Researcher: The target is a CsbD-like domain-containing protein from Ferrovibrio: MPSWDRIEGNWKQFTGKVQERWGELTNDDLDIIAGRREQLVGKIQERYGIVTDQAERQVAAWMNDLVDADSRARPKPSKH

The starting antibody Fv, numbered sequentially along each chain, is: VH: QVQLQESGPGLVKPSQTLSLTCSFSGFSLSLDVLGIGWIRQPSGKGLEWLAYIFGFGHKRYNPSLKSRLTISKDTSKNQVSLKITSVTAADTAVYFCARRRRRAFDYWGQGTLVTVSS VL: DIQMTQSTSSLSASVGDRVTITCRASQRIKNGLAWYQQKPGKAVKLLIYYASRLQSGVPSRFSGSGSGTDYTLTISSLQQEDFATYFCQQTWSITPTFGQGTKLEIK

Predicted structure:
Amino acid sequence: MPSWDRIEGNWKQFTGKVQERWGELTNDDLDIIAGRREQLVGKIQERYGIVTDQAERQVAAWMNDLVDADSRARPKPSKH
Amino acid sequence: QVQLQESGPGLVKPSQTLSLTCSFSGFSLSLDVLGIGWIRQPSGKGLEWLAYIFGFGHKRYNPSLKSRLTISKDTSKNQVSLKITSVTAADTAVYFCARRRRRAFDYWGQGTLVTVSS
Amino acid sequence: DIQMTQSTSSLSASVGDRVTITCRASQRIKNGLAWYQQKPGKAVKLLIYYASRLQSGVPSRFSGSGSGTDYTLTISSLQQEDFATYFCQQTWSITPTFGQGTKLEIK
Repeated sequence: MPSWDRIEGNWKQFTGKVQERWGELTNDDLDIIAGRREQLVGKIQERYGIVTDQAERQVAAWMNDLVDADSRARPKPSKH
Repeated sequence: QVQLQESGPGLVKPSQTLSLTCSFSGFSLSLDVLGIGWIRQPSGKGLEWLAYIFGFGHKRYNPSLKSRLTISKDTSKNQVSLKITSVTAADTAVYFCARRRRRAFDYWGQGTLVTVSS
Repeated sequence: DIQMTQSTSSLSASVGDRVTITCRASQRIKNGLAWYQQKPGKAVKLLIYYASRLQSGVPSRFSGSGSGTDYTLTISSLQQEDFATYFCQQTWSITPTFGQGTKLEIK
């Protein structure tokens, strides 16, 4: 499962990926967010003018993409 | 490669509605972080932002022109349209569409001249 | 609306010169600034975003700096192809606004 605690604890390392995904966020927005999920959702809503459910789904999808990108190529399917 | 191309009527009579189309390629607008904006430039003058729209359908308008502007997208055709109602000679300009990314406009079309004249 | 002012409307320079173009915002914009190049009959080109970040494909002789309300575009060694009009744009608010432009001419 994705871990938001890891993102929050390492926020400076993730700000570039966040801003690449949501380029409407300013550097000041990233400072205010400070790795807190609810703040990220709120700033996405503010900057893009979208509802909470949509912003939450975007954050969830981004988190899943981070987990997939961290995974190395899986071994080929087993021939059991 | 990213490309944008404006198309418009060339000449429009006062009080009519100006309709512009931006056709683009090399990127997609559907659920992307990218947007399309419209900017105009009267002859010998600076740039004036009109509107932008994102793949999620969120749109913004220049407040001084908002009552006269409508921006829309057709994601299946890779097109964004702008309408400006009740045009006057002050609407004579070169109209550009441009891709919005990182709050800037990173790729622009060549522009299309629209003249409002009787 | 945030007004952007380019106090110099025209600037003359020679190939090889170091050129500085300035832009001032009516309020603080925390590095939310972009620079553009426009030549007649050509598409506008983004040079700098986030005040100092170079757009891909833009020569390294272009650089941006500044903070608060005052921002500059610098061309370290002017080339023949750099004669153009340059615009700043604040990217701080959701309502983009542009400076009036500075035309860079051959002297």

Modeller: Every structure and outcome here is computed by a prediction model, and none comes from a measurement.

Researcher: Does VH Arg103Tyr, in CDR-H3, reduce the binder's predicted affinity for the target?

Modeller: Yes, the prediction is that it does. A flexible, positive side chain becomes a neutral aromatic one. Neither version has a reliable placement on the target, so contacts cannot explain the drop.

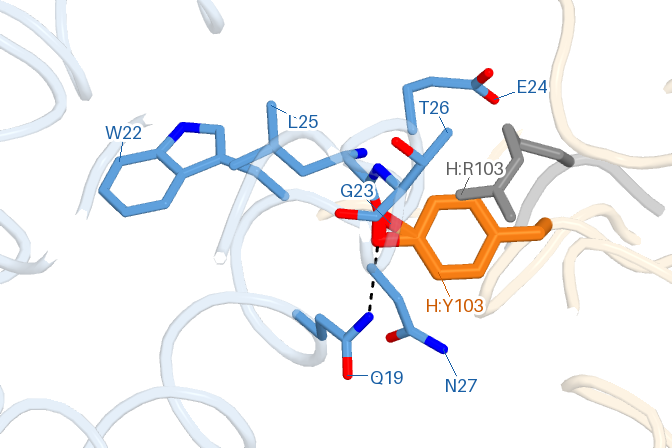
VH Arg103Tyr near target Gln19 and Trp22 through Asn27, with the old side chain gray, the new one orange and target residues blue. Throughout, dashed lines are the polar contacts of just the one model drawn; some don't hold up in repeat predictions, and the text doesn't count them.

Researcher: Weaker or stronger: the binder with VH Ala104Thr?

Modeller: Neither, as modelled. Adding a branch and a hydroxyl at this CDR-H3 position leaves the docking just as uncertain, so alanine stays.

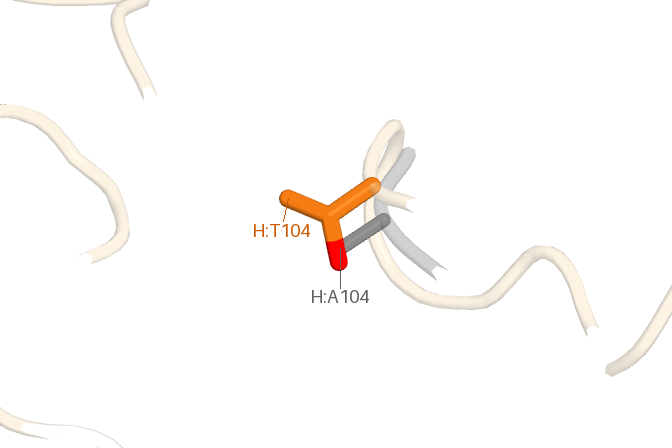
VH Ala104Thr, with no target residue near enough to draw.

Researcher: Give me a call on VH Arg103Asn: keep, cut, or indifferent?

Modeller: Cut; predicted binding worsens. Asparagine can form hydrogen bonds but lacks arginine's reach and charge. There is no dependable pose to show whether either matters.

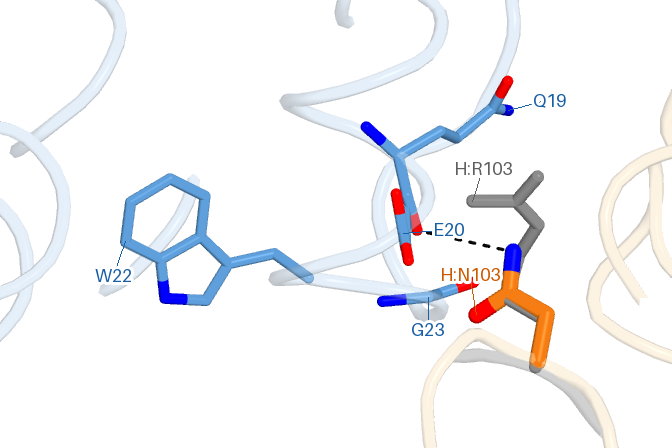
VH Arg103Asn near target Gln19, Glu20, Trp22 and Gly23, with the old binder overlaid on the new pose.

Researcher: Quick sanity check on VH Phe54Tyr: gain, loss, or wash?

Modeller: A predicted loss. The edit only adds a hydroxyl to a CDR-H2 ring, and with the binder still unsettled, I cannot tie the loss to a contact.

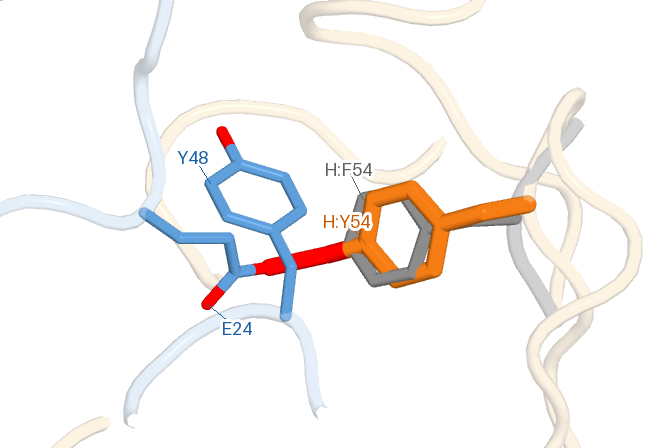
VH Phe54Tyr beside target Glu24 and Tyr48.

Researcher: Does VH Phe56Asp reduce the modelled affinity?

Modeller: Yes, modelled affinity falls. A hydrophobic ring in CDR-H2 gives way to a small acid. The position may prefer a nonpolar side chain, but neither structure is certain enough to confirm that.

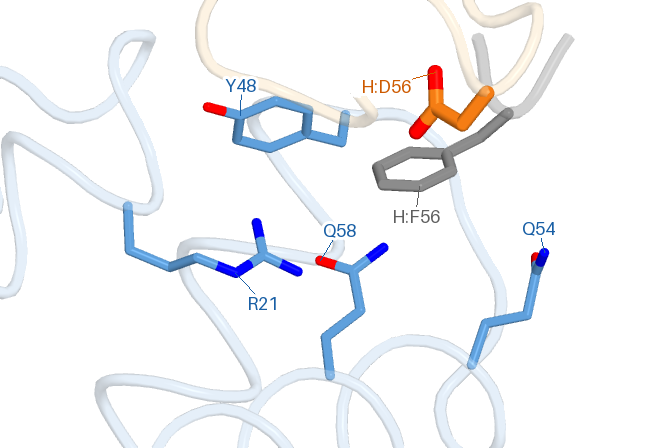
VH Phe56Asp with target Arg21, Tyr48, Gln54 and Gln58.

Researcher: Is the binder weaker or stronger with VH Arg103Lys?

Modeller: Weaker, by prediction, and the docking remains unresolved. Lysine keeps the charge but lacks arginine's flat guanidinium group, which suggests that positive charge alone is not enough here.

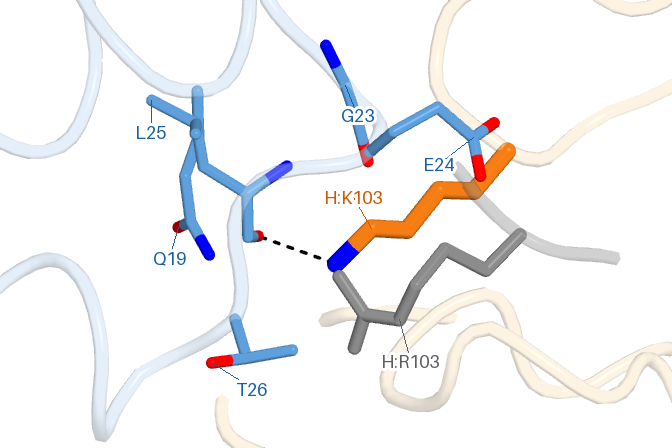
VH Arg103Lys near target Gln19 and Gly23 through Thr26.

Researcher: Keep, cut, or indifferent on VH Arg103Glu/VL Trp92Tyr?

Modeller: Cut; computed binding worsens. The mutant reverses a charge in CDR-H3 and shrinks an aromatic side chain in CDR-L3. It yields no trustworthy contacts, and the two effects cannot be separated.

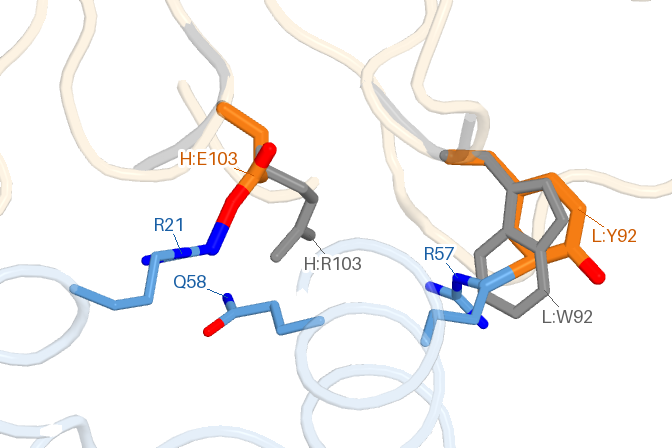
VH Arg103Glu/VL Trp92Tyr with target Arg21, Arg57 and Gln58, the old binder overlaid on the new pose.

Researcher: Gain, loss, or wash for VH Arg60Asn/Arg103Asp?

Modeller: A loss in predicted binding. CDR-H2 gives up a positive charge while one in CDR-H3 turns negative, and no clear pose emerges to assign blame. The starting design is still the best design so far.

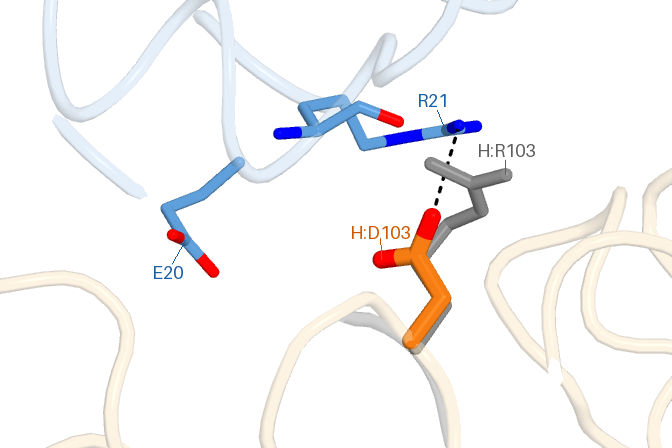
VH Arg103Asp near target Glu20 and Arg21, with the old binder overlaid on the new pose.

Researcher: Does VL Trp92Ser reduce the expected affinity?

Modeller: No, it raises expected affinity by a large margin, making this the best design so far. The binder now takes up a defined position, with VL Ser92 in CDR-L3 just grazing target Thr26. Since serine contributes so little contact, my inference is that the bulky tryptophan obstructs this docking and a small side chain makes room.

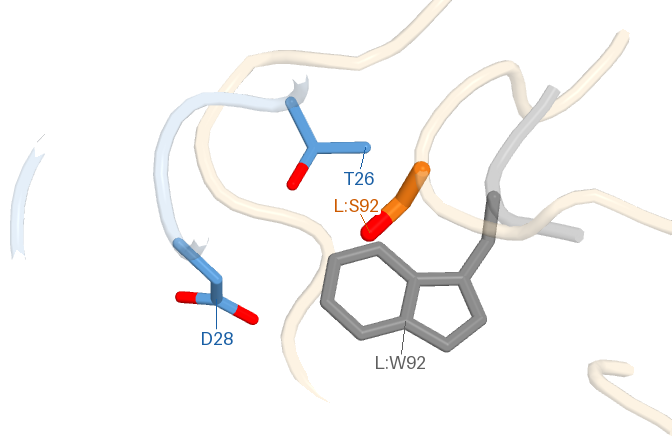
VL Trp92Ser beside target Thr26 and Asp28.

Researcher: With that serine carried forward, weaker or stronger: VH Val33Asp/Tyr52Lys?

Modeller: Weaker in the model. Before the edits, VH Val33 in CDR-H1 brushes target Arg21, and VH Tyr52 in CDR-H2 lightly meets target Glu24. Each new charge looks complementary to its neighbour, yet the pose becomes uncertain. One or both may shed water without reaching a good salt-bridge geometry. Neither edit is kept.

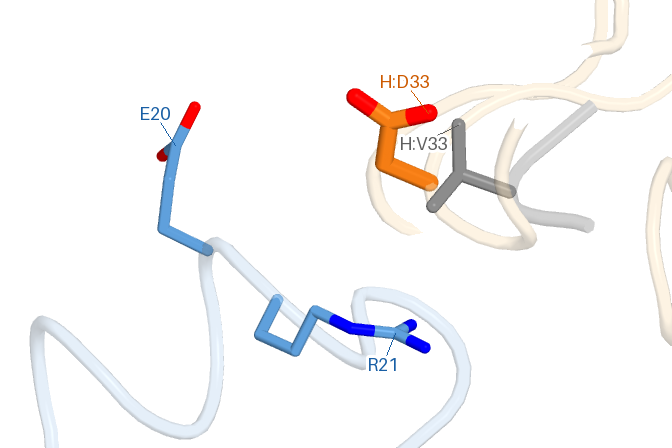
VH Val33Asp beside target Glu20 and Arg21.

Researcher: What is your call on VH Arg102Ser/VL Thr91Ile: keep, cut, or indifferent?

Modeller: Cut; predicted binding worsens sharply. VH Arg102 in CDR-H3 has only glancing contact with target Gly23, as VL Thr91 in CDR-L3 does with target Thr26, but the mutant no longer docks reliably. Those contacts explain little. Lost charge near an acidic surface could be responsible, as could added bulk in CDR-L3.

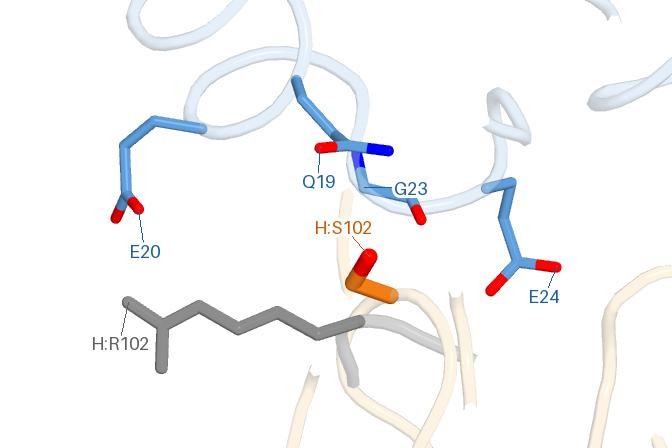
VH Arg102Ser near target Gln19, Glu20, Gly23 and Glu24, with the mutant overlaid on the earlier pose.

Researcher: Quick check on VH Phe54Leu: gain, loss, or wash?

Modeller: A predicted gain, and it becomes the best design so far. Phenylalanine rests against target Glu24, while leucine keeps that contact and also meets target Tyr48. A smaller, branched hydrophobe seems to fit here better than a flat ring, which agrees with tyrosine's poor showing earlier.

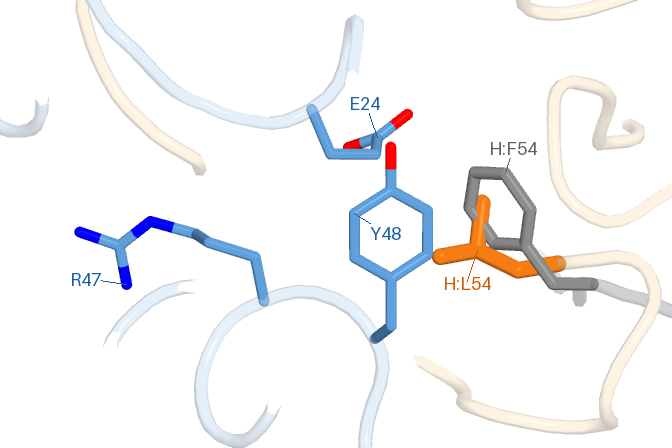
VH Phe54Leu with target Glu24, Arg47 and Tyr48.

Researcher: On that design, does VH Arg103His reduce predicted affinity?

Modeller: Yes, predicted affinity drops steeply. VH Arg103 hydrogen-bonds to the backbone of target Gly23 and Leu25 and lies against target Glu24 and Thr26. With histidine, the defined pose is gone. Shorter and mostly neutral, it is probably a poor substitute for a long, positive donor reaching the backbone carbonyls of this target loop.

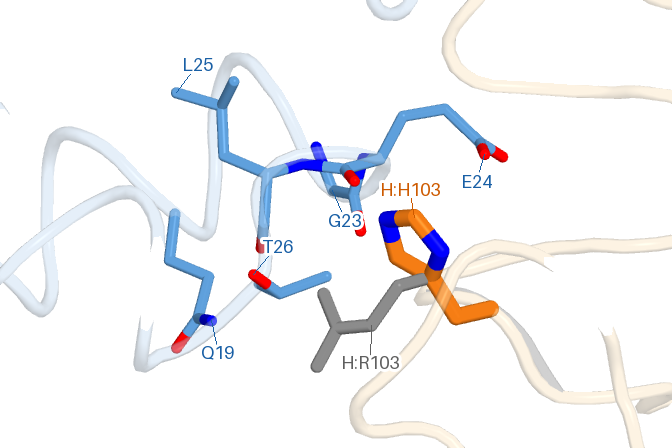
VH Arg103His near target Gln19 and Gly23 through Thr26, with the mutant overlaid on the earlier pose.

Researcher: Weaker or stronger: the binder with VH Arg103Gln/VL Lys30Arg?

Modeller: Much weaker, as computed, although most contacts survive. VH Gln103 keeps arginine's backbone hydrogen bonds and packing. In CDR-L1, VL Arg30 keeps lysine's backbone hydrogen bond to target Asn27 and its salt bridges to target Asp28 and Asp31, but loses the close packing against Asn27 and Asp28. That looser fit or the missing charge at VH 103 may matter, though the contacts hardly explain so large a fall.

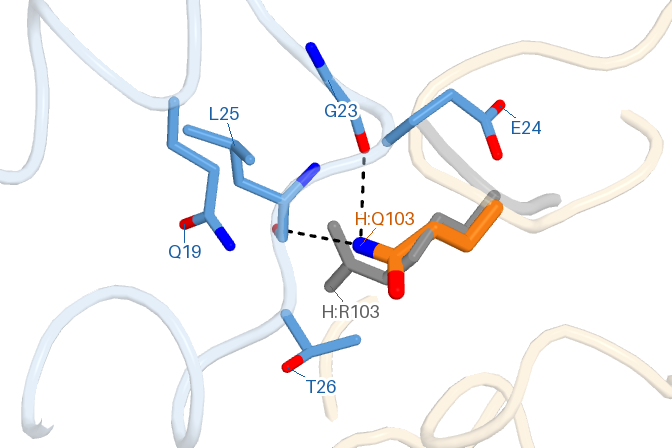
VH Arg103Gln near target Gln19 and Gly23 through Thr26.

Researcher: Give me a call on VH Arg100Ile: keep, cut, or indifferent?

Modeller: Cut; modelled binding is far worse. VH Arg100 in CDR-H3 forms a salt bridge with target Glu24. Isoleucine cannot pair with an acid, and the binder's placement becomes unreliable, so that bridge is probably an anchor.

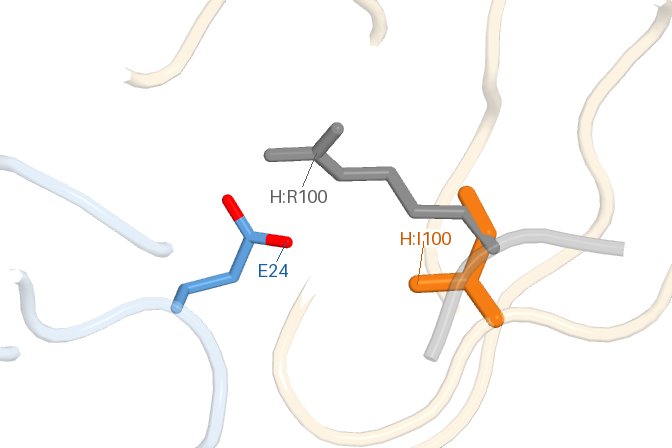
VH Arg100Ile beside target Glu24.

Researcher: Is VH Arg103Phe a gain, a loss, or a wash?

Modeller: A predicted loss. The ring lies against target Glu24, Leu25 and Thr26 but cannot make arginine's hydrogen bonds, and the binder shifts. VH Asp32 in CDR-H1 gains a backbone-to-backbone hydrogen bond with target Glu20 and packing against target Arg21 and Trp22. However, it loses its salt bridge to Arg21 and its hydrogen bond to target Gln58, while VH Leu54 parts from target Tyr48. The new contacts apparently do not repay the lost ones, so arginine stays.

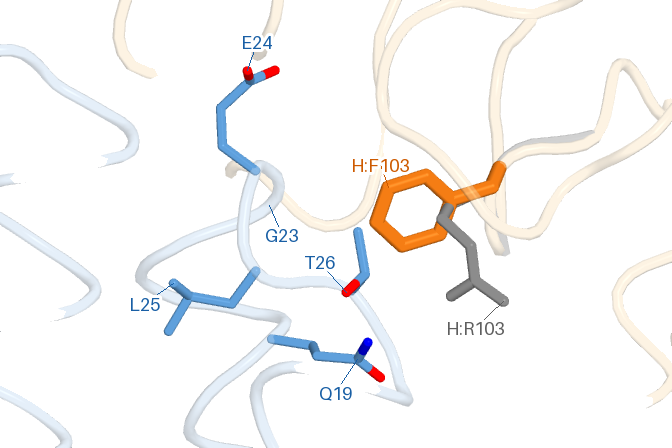
VH Arg103Phe near target Gln19 and Gly23 through Thr26, with the old binder overlaid on the new pose.

Researcher: Does VH Leu34Phe/Phe56Leu reduce the computed affinity?

Modeller: No, computed affinity rises, and both edits are kept. VH 34 in CDR-H1 makes no consistent target contact as either residue. VH Phe56 sits against target Ile50 and Gln54, whereas leucine retains only Ile50. Unlike the earlier aspartate, it remains a hydrophobic partner for that side chain. Still, the contacts do not explain the gain, and neither edit can take the credit alone.

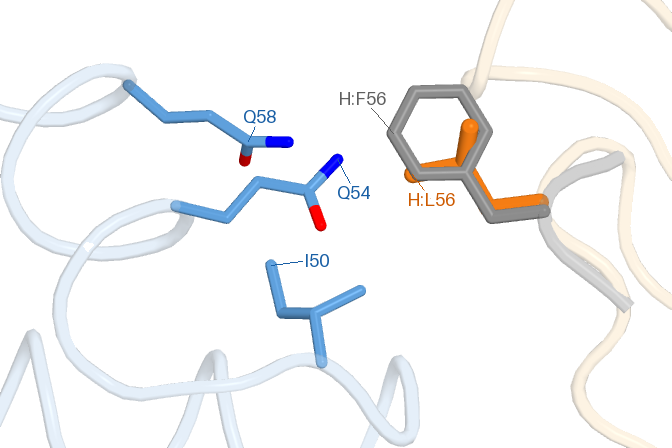
VH Phe56Leu with target Ile50, Gln54 and Gln58.

Researcher: Which design is best overall?

Modeller: The one carrying VL Trp92Ser and VH Leu34Phe/Phe54Leu/Phe56Leu. It is predicted to bind far better than the start, with moderate confidence in its interface. Its sequence is: VH: QVQLQESGPGLVKPSQTLSLTCSFSGFSLSLDVFGIGWIRQPSGKGLEWLAYILGLGHKRYNPSLKSRLTISKDTSKNQVSLKITSVTAADTAVYFCARRRRRAFDYWGQGTLVTVSS VL: DIQMTQSTSSLSASVGDRVTITCRASQRIKNGLAWYQQKPGKAVKLLIYYASRLQSGVPSRFSGSGSGTDYTLTISSLQQEDFATYFCQQTSSITPTFGQGTKLEIK

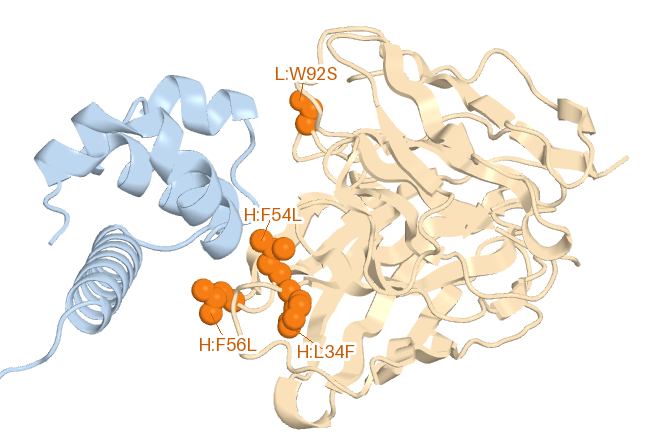
The whole final complex, with the target pale blue, the binder pale orange and side chains that differ from the start as orange spheres.

Researcher: What does this target want from a binder?

Modeller: The predictions favor positive side chains facing its acids. VH Arg100 pairs with target Glu24, VH Arg101 and Arg102 with target Glu20, and VL Lys30 with target Asp28 and Asp31. VH 103 favors arginine, which hydrogen-bonds to the target backbone at Gly23 and Leu25; every mutant replacing it fares worse, even with lysine. An acid suits VH 32, facing target Arg21 and Gln58.

Beside these polar contacts, the predictions favor moderately sized packing residues: VH Leu54 against target Glu24 and Tyr48, VH Leu56 against target Ile50, VH His58 against target Tyr48 and Gly49, and VL Ile94 against target Arg47. At VL 92 they favor a small serine.

They argue against tryptophan at VL 92, aromatic rings at VH 54, an acid at VH 56, removing the arginine at VH 100 or 103, and adding charges merely because an opposite charge is nearby. VH Arg60 remains close to the like-charged target Arg47, but its only replacement comes paired with an edit at VH 103, so whether relieving that repulsion would help is unknown.